# Nanobody mutations against a Neisseria cinerea DUF3077 protein

The target was a DUF3077 domain-containing protein from Neisseria cinerea, possibly just one domain of it. Its site was a largely helical surface where phenylalanines and leucines lay among charged, mostly acidic residues.

Target sequence: MSSIQTTTIPAALASNAADALFFTERLTDDLQNLIVAARVLHQSKDNHYAVAGLLETAARLLEDFTEFPSFPCLSEMVEQLNAAASLPASDPAP

Starting nanobody: QVQLQESGGGLVQAGGSLKLSCTASGLSISDYNMGWFRQIARKKREFVASIRASDGSTNYLDSVKGRFIISRDDAKNTLYLQMNSLKPEDTAVYYCAAAFYGLFVDRPEDYRYWGQGTQVTVSS

The two are predicted to dock like this:
């Protein structure tokens, strides 16, 4: 057997982690695009209204991320994944 | 586990109507941006209609606007697409999809969960 230890992750934990990563990737992409647009517009003081609007949009995206009612708590998932990574490979999760 | 299951597809004459249903389990559709997409042959999935979780606002593909109506019944956890005045070019596999959020409702890559699809065939 290789020196690499394999760990069985409960199906619910794996599903929640995949959902969280999917959501985080989409959120990060949109925030990056908003920030790029704001930086371009900020080069002209005539665009201050548009820059403020982009920043307000970014703030609302972050609120949606933190307040999504069915979204699992990221820190709890990290804790669960760390615990699973400590389990021996020979003992599958129930 | 989240499942989306479409029904209501079939064969219909041009000018006719169909109503598609999408029943969700493992999520509450009121929390999600819900959408209908369609796929013709081997082309990319095309946005058809959406309804936003936040305010219930709807958006439609221009070519179906006025003919298709998206709605939802939160008590039954079911999304609907009423398709009227059907044309042969509406022939496709129709998919129900759910997204956690989105700046834009018409990007397939924002949709996390997808149904298996239901075939709609409109004969001339």
């Amino acid at each position: 057997m290789s020196s690499i230890q394999t760990t069985t992750i409960p199906a619910a934990l794996a599903s929640n982690a995949a959902d969280a990563l999917f959501f985080t990737e989409r959120l990060t992409d949109d925030l990056q695009n908003l920030i790029v647009a704001a930086r371009v517009l900020h080069q002209s003081k005539d665009n201050h209204y548009a820059v403020a609007g982009l920043l307000e949009t970014a703030a609302r995206l972050l609120e949606d991320f933190t307040e999504f009612p069915s979204f699992p708590c990221l820190s709890e998932m990290v804790e669960q994944l760390n615990a699973a990574a400590s389990l021996p490979a020979s003992d599958p999760a129930p | 586990q989240v499942q989306l299951q479409e029904s209501g597809g079939g064969l219909v004459q041009a000018g006719g109507s169909l109503k598609l249903s999408c029943t969700a389990s493992g999520l509450s559709i009121s929390d999600y941006n819900m959408g209908w997409f369609r796929q013709i042959a081997r082309k990319k999935r095309e946005f058809v209609a959406s309804i936003r979780a936040s305010d219930g606002s709807t958006n439609y593909l221009d070519s179906v606007k006025g003919r298709f109506i998206i709605s939802r019944d939160d008590a039954k956890n079911t999304l609907y697409l009423q398709m009227n005045s059907l044309k042969p070019e509406d022939t496709a596999v129709y998919y129900c999809a759910a997204a956690f959020y989105g700046l834009f409702v018409d990007r397939p890559e924002d949709y996390r969960y997808w149904g298996q699809g239901t075939q709609v065939t409109v004969s001339s």

All structures and binding outcomes were predicted, and none was tested experimentally. Numbering is sequential along each chain, with no antibody scheme.

Initially, the binder's CDR3 placed Phe100, Tyr101 and Leu103 against the hydrophobic residues, while Arg107, Asp110 and Arg112 formed salt bridges with target Asp30, Arg26 and Asp19, respectively. Each variant was compared with its parent sequence, the best design up to that point.

## Tyr32Phe/Phe104Ser

The predicted outcome for Tyr32Phe/Phe104Ser was a loss against the starting sequence. In CDR1, Tyr32 had rested on target Phe68, while Phe104 in CDR3 had no consistent partner. The variant lacked a hydroxyl and a ring, but could not be placed reliably enough to explain the loss.

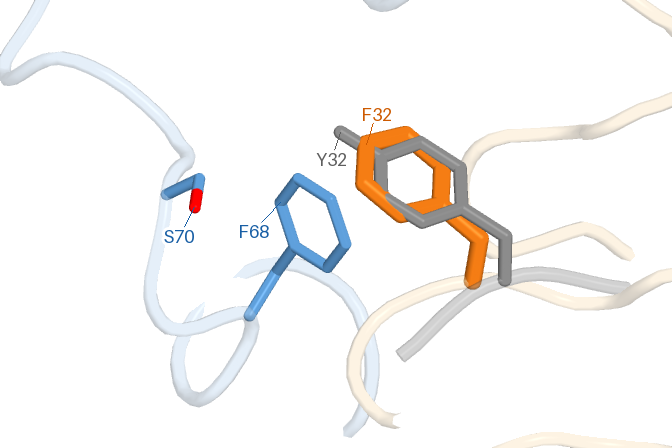
Tyr32Phe near target Phe68 and Ser70, with the old side chain gray, the new one orange and target residues blue. Only one of the repeated predictions is pictured each time, with dashes for its possible hydrogen bonds; the text goes by what most predictions agree on, which may be fewer bonds.

## Asp31Phe/Ala99Met

With Asp31Phe/Ala99Met, modelled association deteriorated sharply. Asp31 in CDR1 had touched target Pro69 and hydrogen-bonded to target Ser70, a bond phenylalanine's side chain cannot make. Methionine may also have crowded CDR3, although no dependable pose emerged.

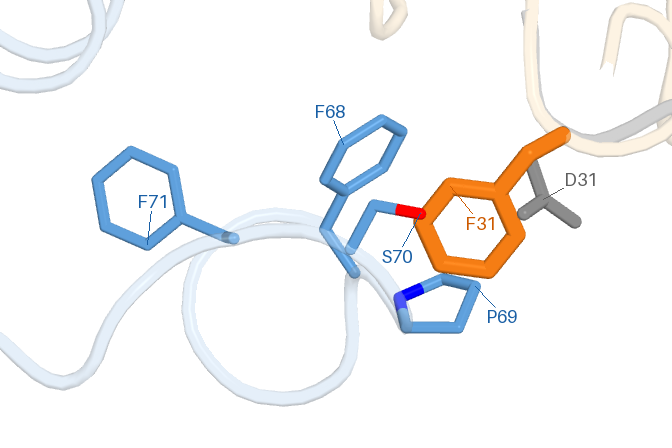
Asp31Phe overlaid on the parent pose, near target Phe68, Pro69 and Ser70.

## Arg107Tyr/Asp110Glu/Tyr111Trp/Tyr113Phe

With these CDR3 mutations in place, the nanobody was predicted to bind far worse. Its placement was uncertain, but it lacked the charge that had paired with target Asp30 and the hydroxyl that had probably bonded to target Asp19. Either loss could have contributed.

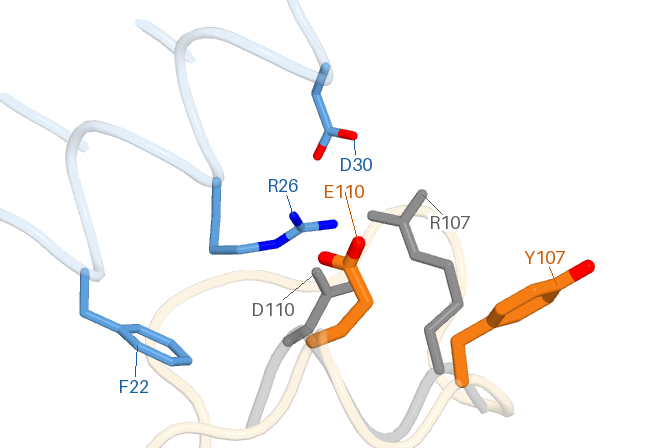
Asp110Glu and Arg107Tyr overlaid on the parent pose, near target Phe22, Arg26 and Asp30.

## Tyr32Arg/Phe100Pro/Tyr101Phe/Glu109Arg

This variant performed worse than the parent sequence in prediction. Phe100 had nestled against target Asp19, Phe22, Phe23 and Phe68, and Tyr101 had hydrogen-bonded to target Asp30. Removing the former's ring and the latter's hydroxyl plausibly hurt, though the new contacts remained unresolved.

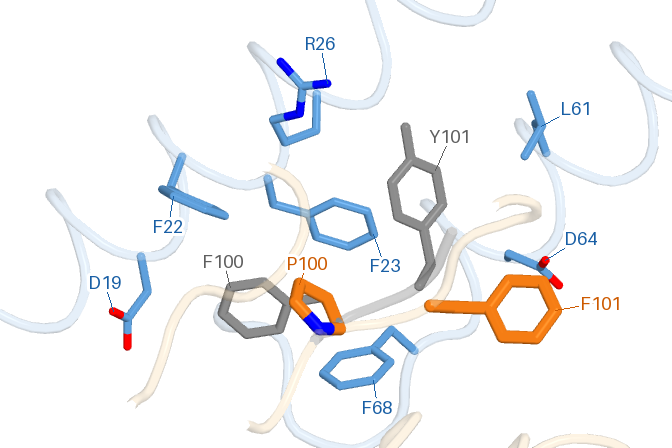
Tyr101Phe and Phe100Pro overlaid on the parent pose, near target Phe22, Phe23, Leu61 and Phe68.

## Tyr32Phe/Tyr101Arg/Leu103Pro/Arg112Tyr

The computed outcome for this combination was a large loss. Leu103 had lain against target Asp30, Leu34 and Leu61, and Arg112 had paired with target Asp19. Tyrosine removed that charge and proline may have distorted CDR3, but no trustworthy pose was available to check.

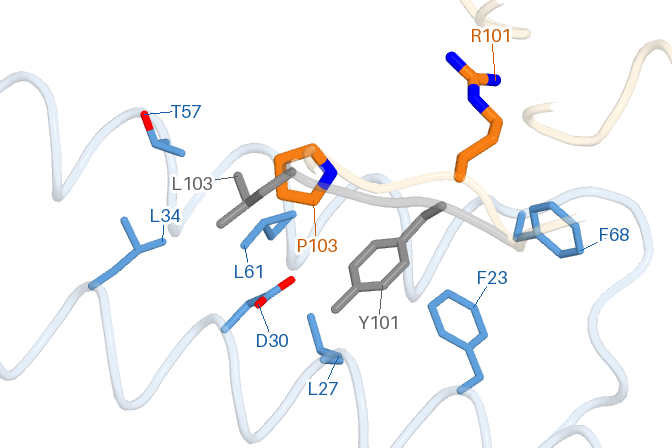
Leu103Pro and Tyr101Arg overlaid on the parent pose, near target Phe23, Asp30, Leu34 and Leu61.

## Phe100Trp/Tyr101Arg

With Phe100Trp/Tyr101Arg, predicted association improved greatly, and this variant became the parent sequence. Trp100 kept target Phe23 and Phe68 as partners, exchanging target Asp19 and Phe22 for Phe65. Its larger ring may have suited that aromatic cluster. Arg101 gave up tyrosine's packing and hydrogen bond, only grazing target Leu61 and Asp64.

Elsewhere, Arg107 gained a salt bridge to target Asp29, while Phe104 and Asp110 settled against target Asn33 and Arg26, respectively. Neither mutation was tested alone.

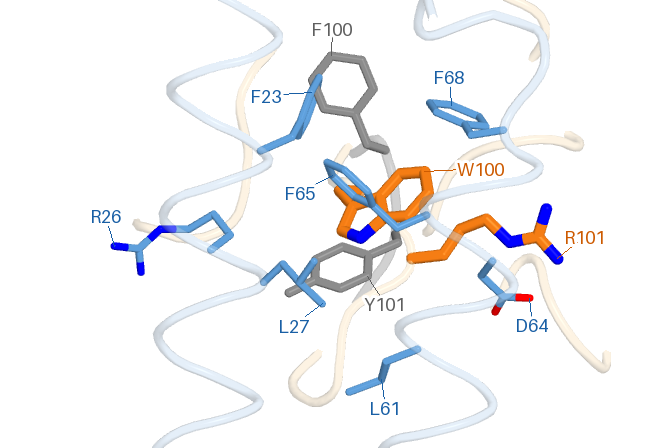
Phe100Trp and Tyr101Arg near target Phe23, Leu61, Asp64, Phe65 and Phe68.

## Ser54Val/Tyr111Gly

Carrying Ser54Val/Tyr111Gly, the nanobody was expected to bind much worse. Ser54 in CDR2 had no stable contact and Tyr111 only brushed target Phe22, so the old contacts did not explain this, and the new ones were uncertain.

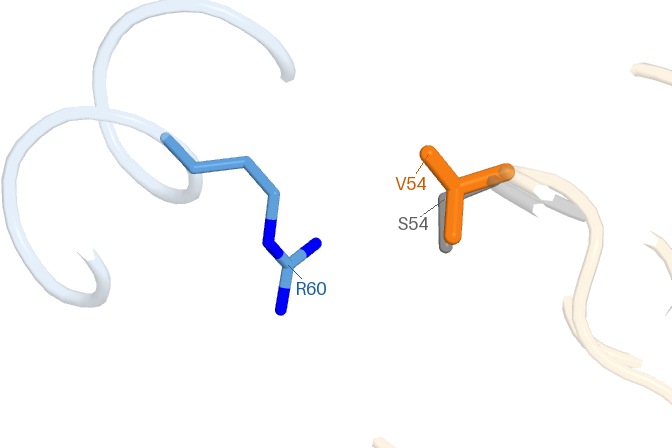
Ser54Val overlaid on the parent pose, near target Arg60.

## Trp100Arg/Arg101His

Trp100Arg/Arg101His performed worse than its parent in the model. Arg100 still met target Phe23 and Phe68 and bonded to the backbone of target Asp64, while His101 leaned on target Asp64 and Phe65. However, the contacts recently gained by binder Phe104, Arg107 and Asp110 disappeared, perhaps because the loop sat differently.

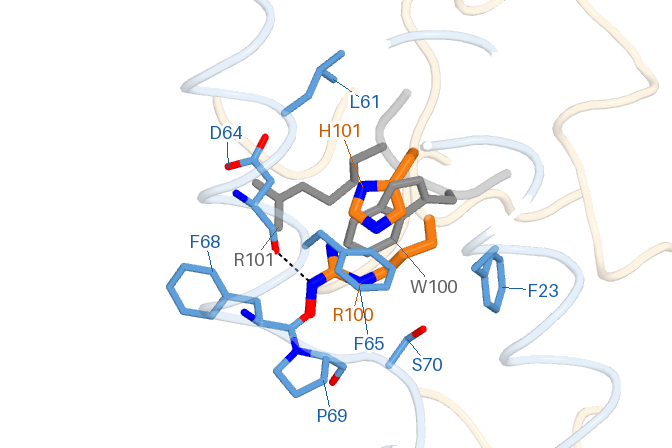
Trp100Arg and Arg101His near target Phe23, Asp64, Phe65 and Phe68.

## Ser28Thr/Ser54Arg/Ala99Gly/Gly102Ser

The predicted outcome for this set was a gain, and all four mutations were carried forward. Arg54 brought CDR2 into the interface through a salt bridge with target Asp64, despite also lying against the like-charged target Arg60. Thr28 made no lasting contact, and Gly99 and Ser102 only skimmed the surface.

Trp100 gained a hydrogen bond to the backbone of target Asp64, while binder Tyr32 and Phe104 lost their packing. In this new parent, Arg101 paired with target Asp64 and Glu67. Better charge matching plausibly helped, though no single mutation could be credited.

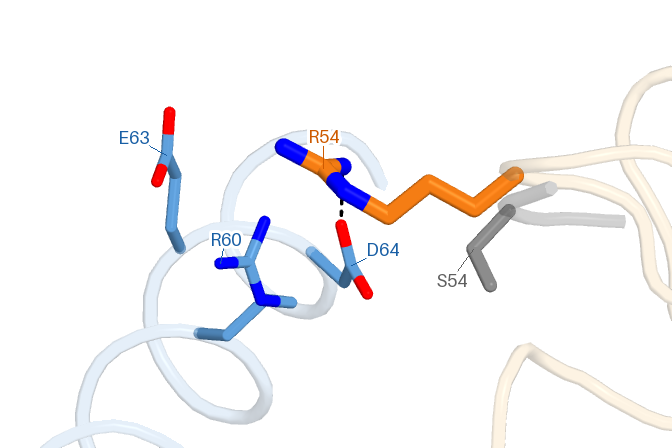
Ser54Arg near target Arg60, Glu63 and Asp64.

## Arg101Ile/Leu103Lys/Asp110Phe/Tyr111His

With these mutations, modelled association deteriorated severely. The charges that had paired with target Asp64, Glu67 and Arg26 were removed, and a charged lysine replaced the leucine beside target Leu34. Any of these could have mattered, as the pose was undetermined.

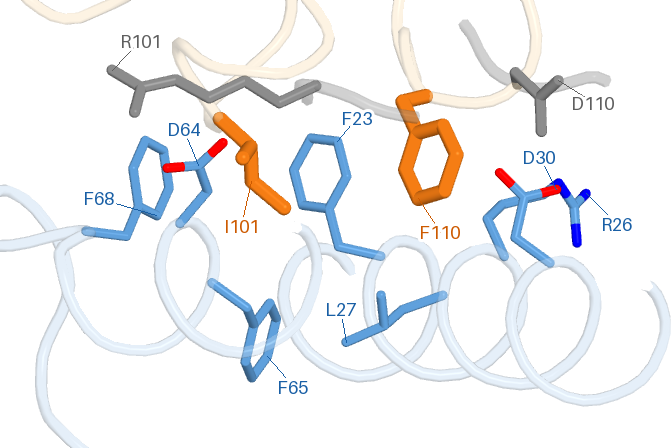
Asp110Phe and Arg101Ile near target Phe23, Arg26, Asp30 and Asp64.

## Arg54Ser/Trp100Phe/Arg101Tyr/Leu103Ile

With these three reversions and Leu103Ile in place, predicted binding was far weaker. Both arginines facing target Asp64 were gone, as was the tryptophan spanning target Phe23, Glu67, Phe68 and Pro69. No convincing pose remained, possibly because charge pairing and packing suffered together.

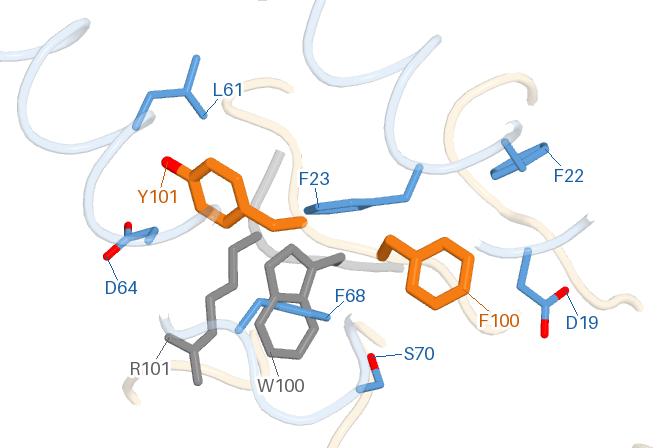
Trp100Phe and Arg101Tyr near target Phe23, Leu61, Asp64 and Phe68.

## Gly99Asp/Leu103Lys/Glu109Pro/Tyr111Glu

This variant was predicted to perform far worse than the parent sequence. Gly99, Leu103 and Tyr111 had bordered target Phe23, Leu34 and Phe22, respectively, probably poor neighbors for new charges. Proline may also have disturbed Glu109's backbone hydrogen bond with target Arg26. The new arrangement was unclear.

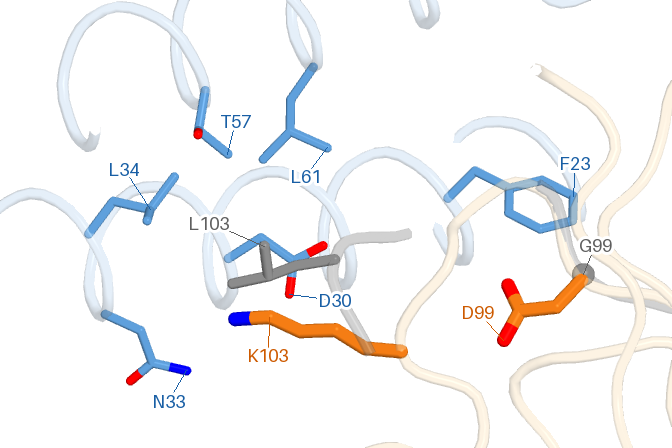
Leu103Lys and Gly99Asp overlaid on the parent pose, near target Phe23, Asp30 and Leu34.

## Arg54Ser/Arg101Tyr

The computed outcome for Arg54Ser/Arg101Tyr was a large loss. Ser54 lost touch with the target, and Tyr101 lay on target Phe23 and Leu61, leaving neither position paired with target Asp64 or Glu67. The pose shifted and Trp100 lost its hydrogen bond, suggesting that tryptophan needed support from one or both arginines.

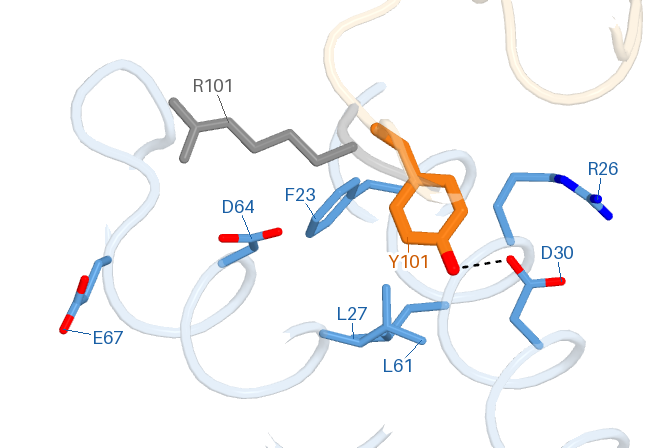
Arg101Tyr near target Phe23, Leu61, Asp64 and Glu67.

## Ser102Phe/Tyr113Gly

With Ser102Phe/Tyr113Gly, predicted association fell steeply. Glycine removed a side chain that had hydrogen-bonded to target Asp19 and rested on target Phe23, and phenylalanine may have been too bulky near target Asp30 and Leu61. The model could not settle the variant's position.

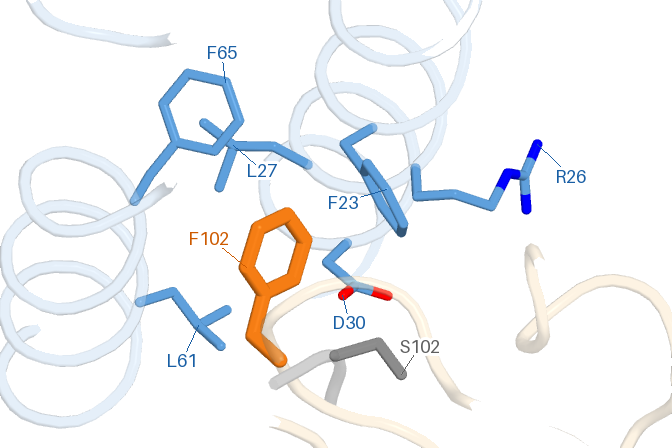
Ser102Phe overlaid on the parent pose, near target Leu27, Asp30 and Leu61.

## Tyr32Met/Asp110Gln

Bearing Tyr32Met/Asp110Gln, the nanobody was expected to bind far worse. Binder position 32 made only glancing contact before and after. Neutral Gln110 lost the salt bridge to target Arg26, Arg107 lost its bridge to target Asp30, and Trp100 lost its hydrogen bond, suggesting that these polar contacts were interdependent.

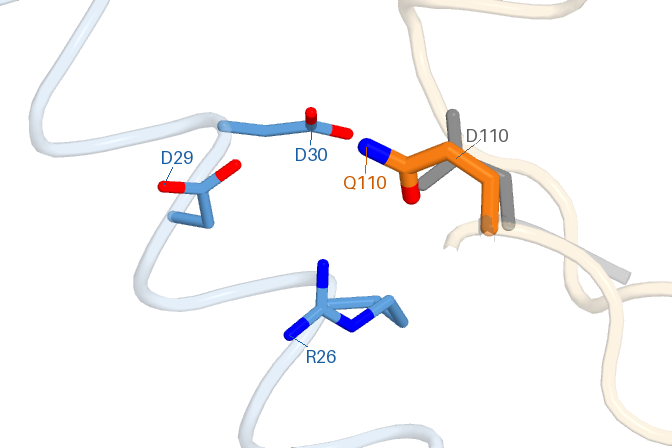
Asp110Gln near target Arg26, Asp29 and Asp30.

## Arg101Asn/Tyr113Arg

Arg101Asn/Tyr113Arg performed far worse than its parent in prediction. Asn101 hydrogen-bonded to target Asp30 instead of pairing with target Asp64 and Glu67. Arg113 exchanged tyrosine's packing for a salt bridge to target Asp19 and a hydrogen bond to target Ser15. New contacts from binder Tyr32 and Ser102 apparently did not compensate, and Trp100 again lost its hydrogen bond.

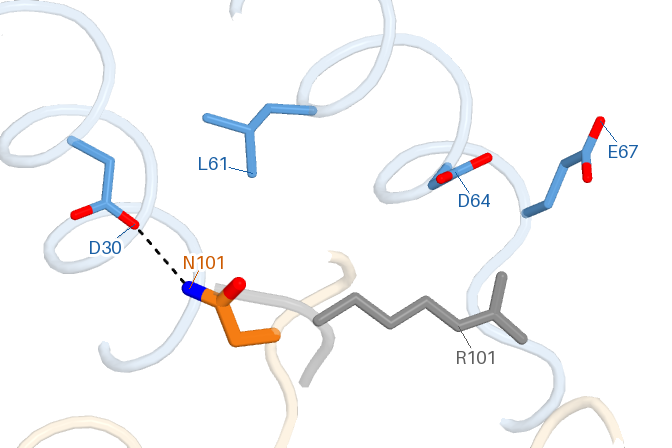
Arg101Asn near target Asp30, Leu61, Asp64 and Glu67.

## The resulting design and the target's preferences

The best design carried Ser28Thr/Ser54Arg/Ala99Gly/Phe100Trp/Tyr101Arg/Gly102Ser. It was predicted to be far better than the start, with moderate confidence in its interface.

Final sequence: QVQLQESGGGLVQAGGSLKLSCTASGLTISDYNMGWFRQIARKKREFVASIRARDGSTNYLDSVKGRFIISRDDAKNTLYLQMNSLKPEDTAVYYCAAGWRSLFVDRPEDYRYWGQGTQVTVSS

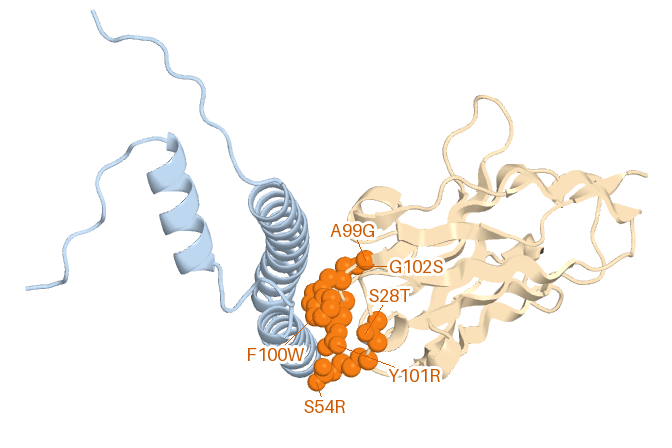
The final complex, with the target pale blue, the binder pale orange and side chains differing from the start as orange spheres.

The predictions favored a large aromatic side chain at binder position 100, against target Phe23 and Phe68, together with arginines at binder positions 54 and 101 facing the target's acidic Asp64 and Glu67 patch. They also favored keeping hydrophobic Leu103 beside target Leu34, positive Arg107 opposite target Asp29 and Asp30, negative Asp110 opposite target Arg26, and Arg112 and Tyr113 around target Asp19.

Changes to avoid included removing those charge pairs, introducing proline into CDR3, putting lysine at binder position 103, and replacing binder Tyr111 or Tyr113. Every variant combined mutations, so these individual preferences remained inferences.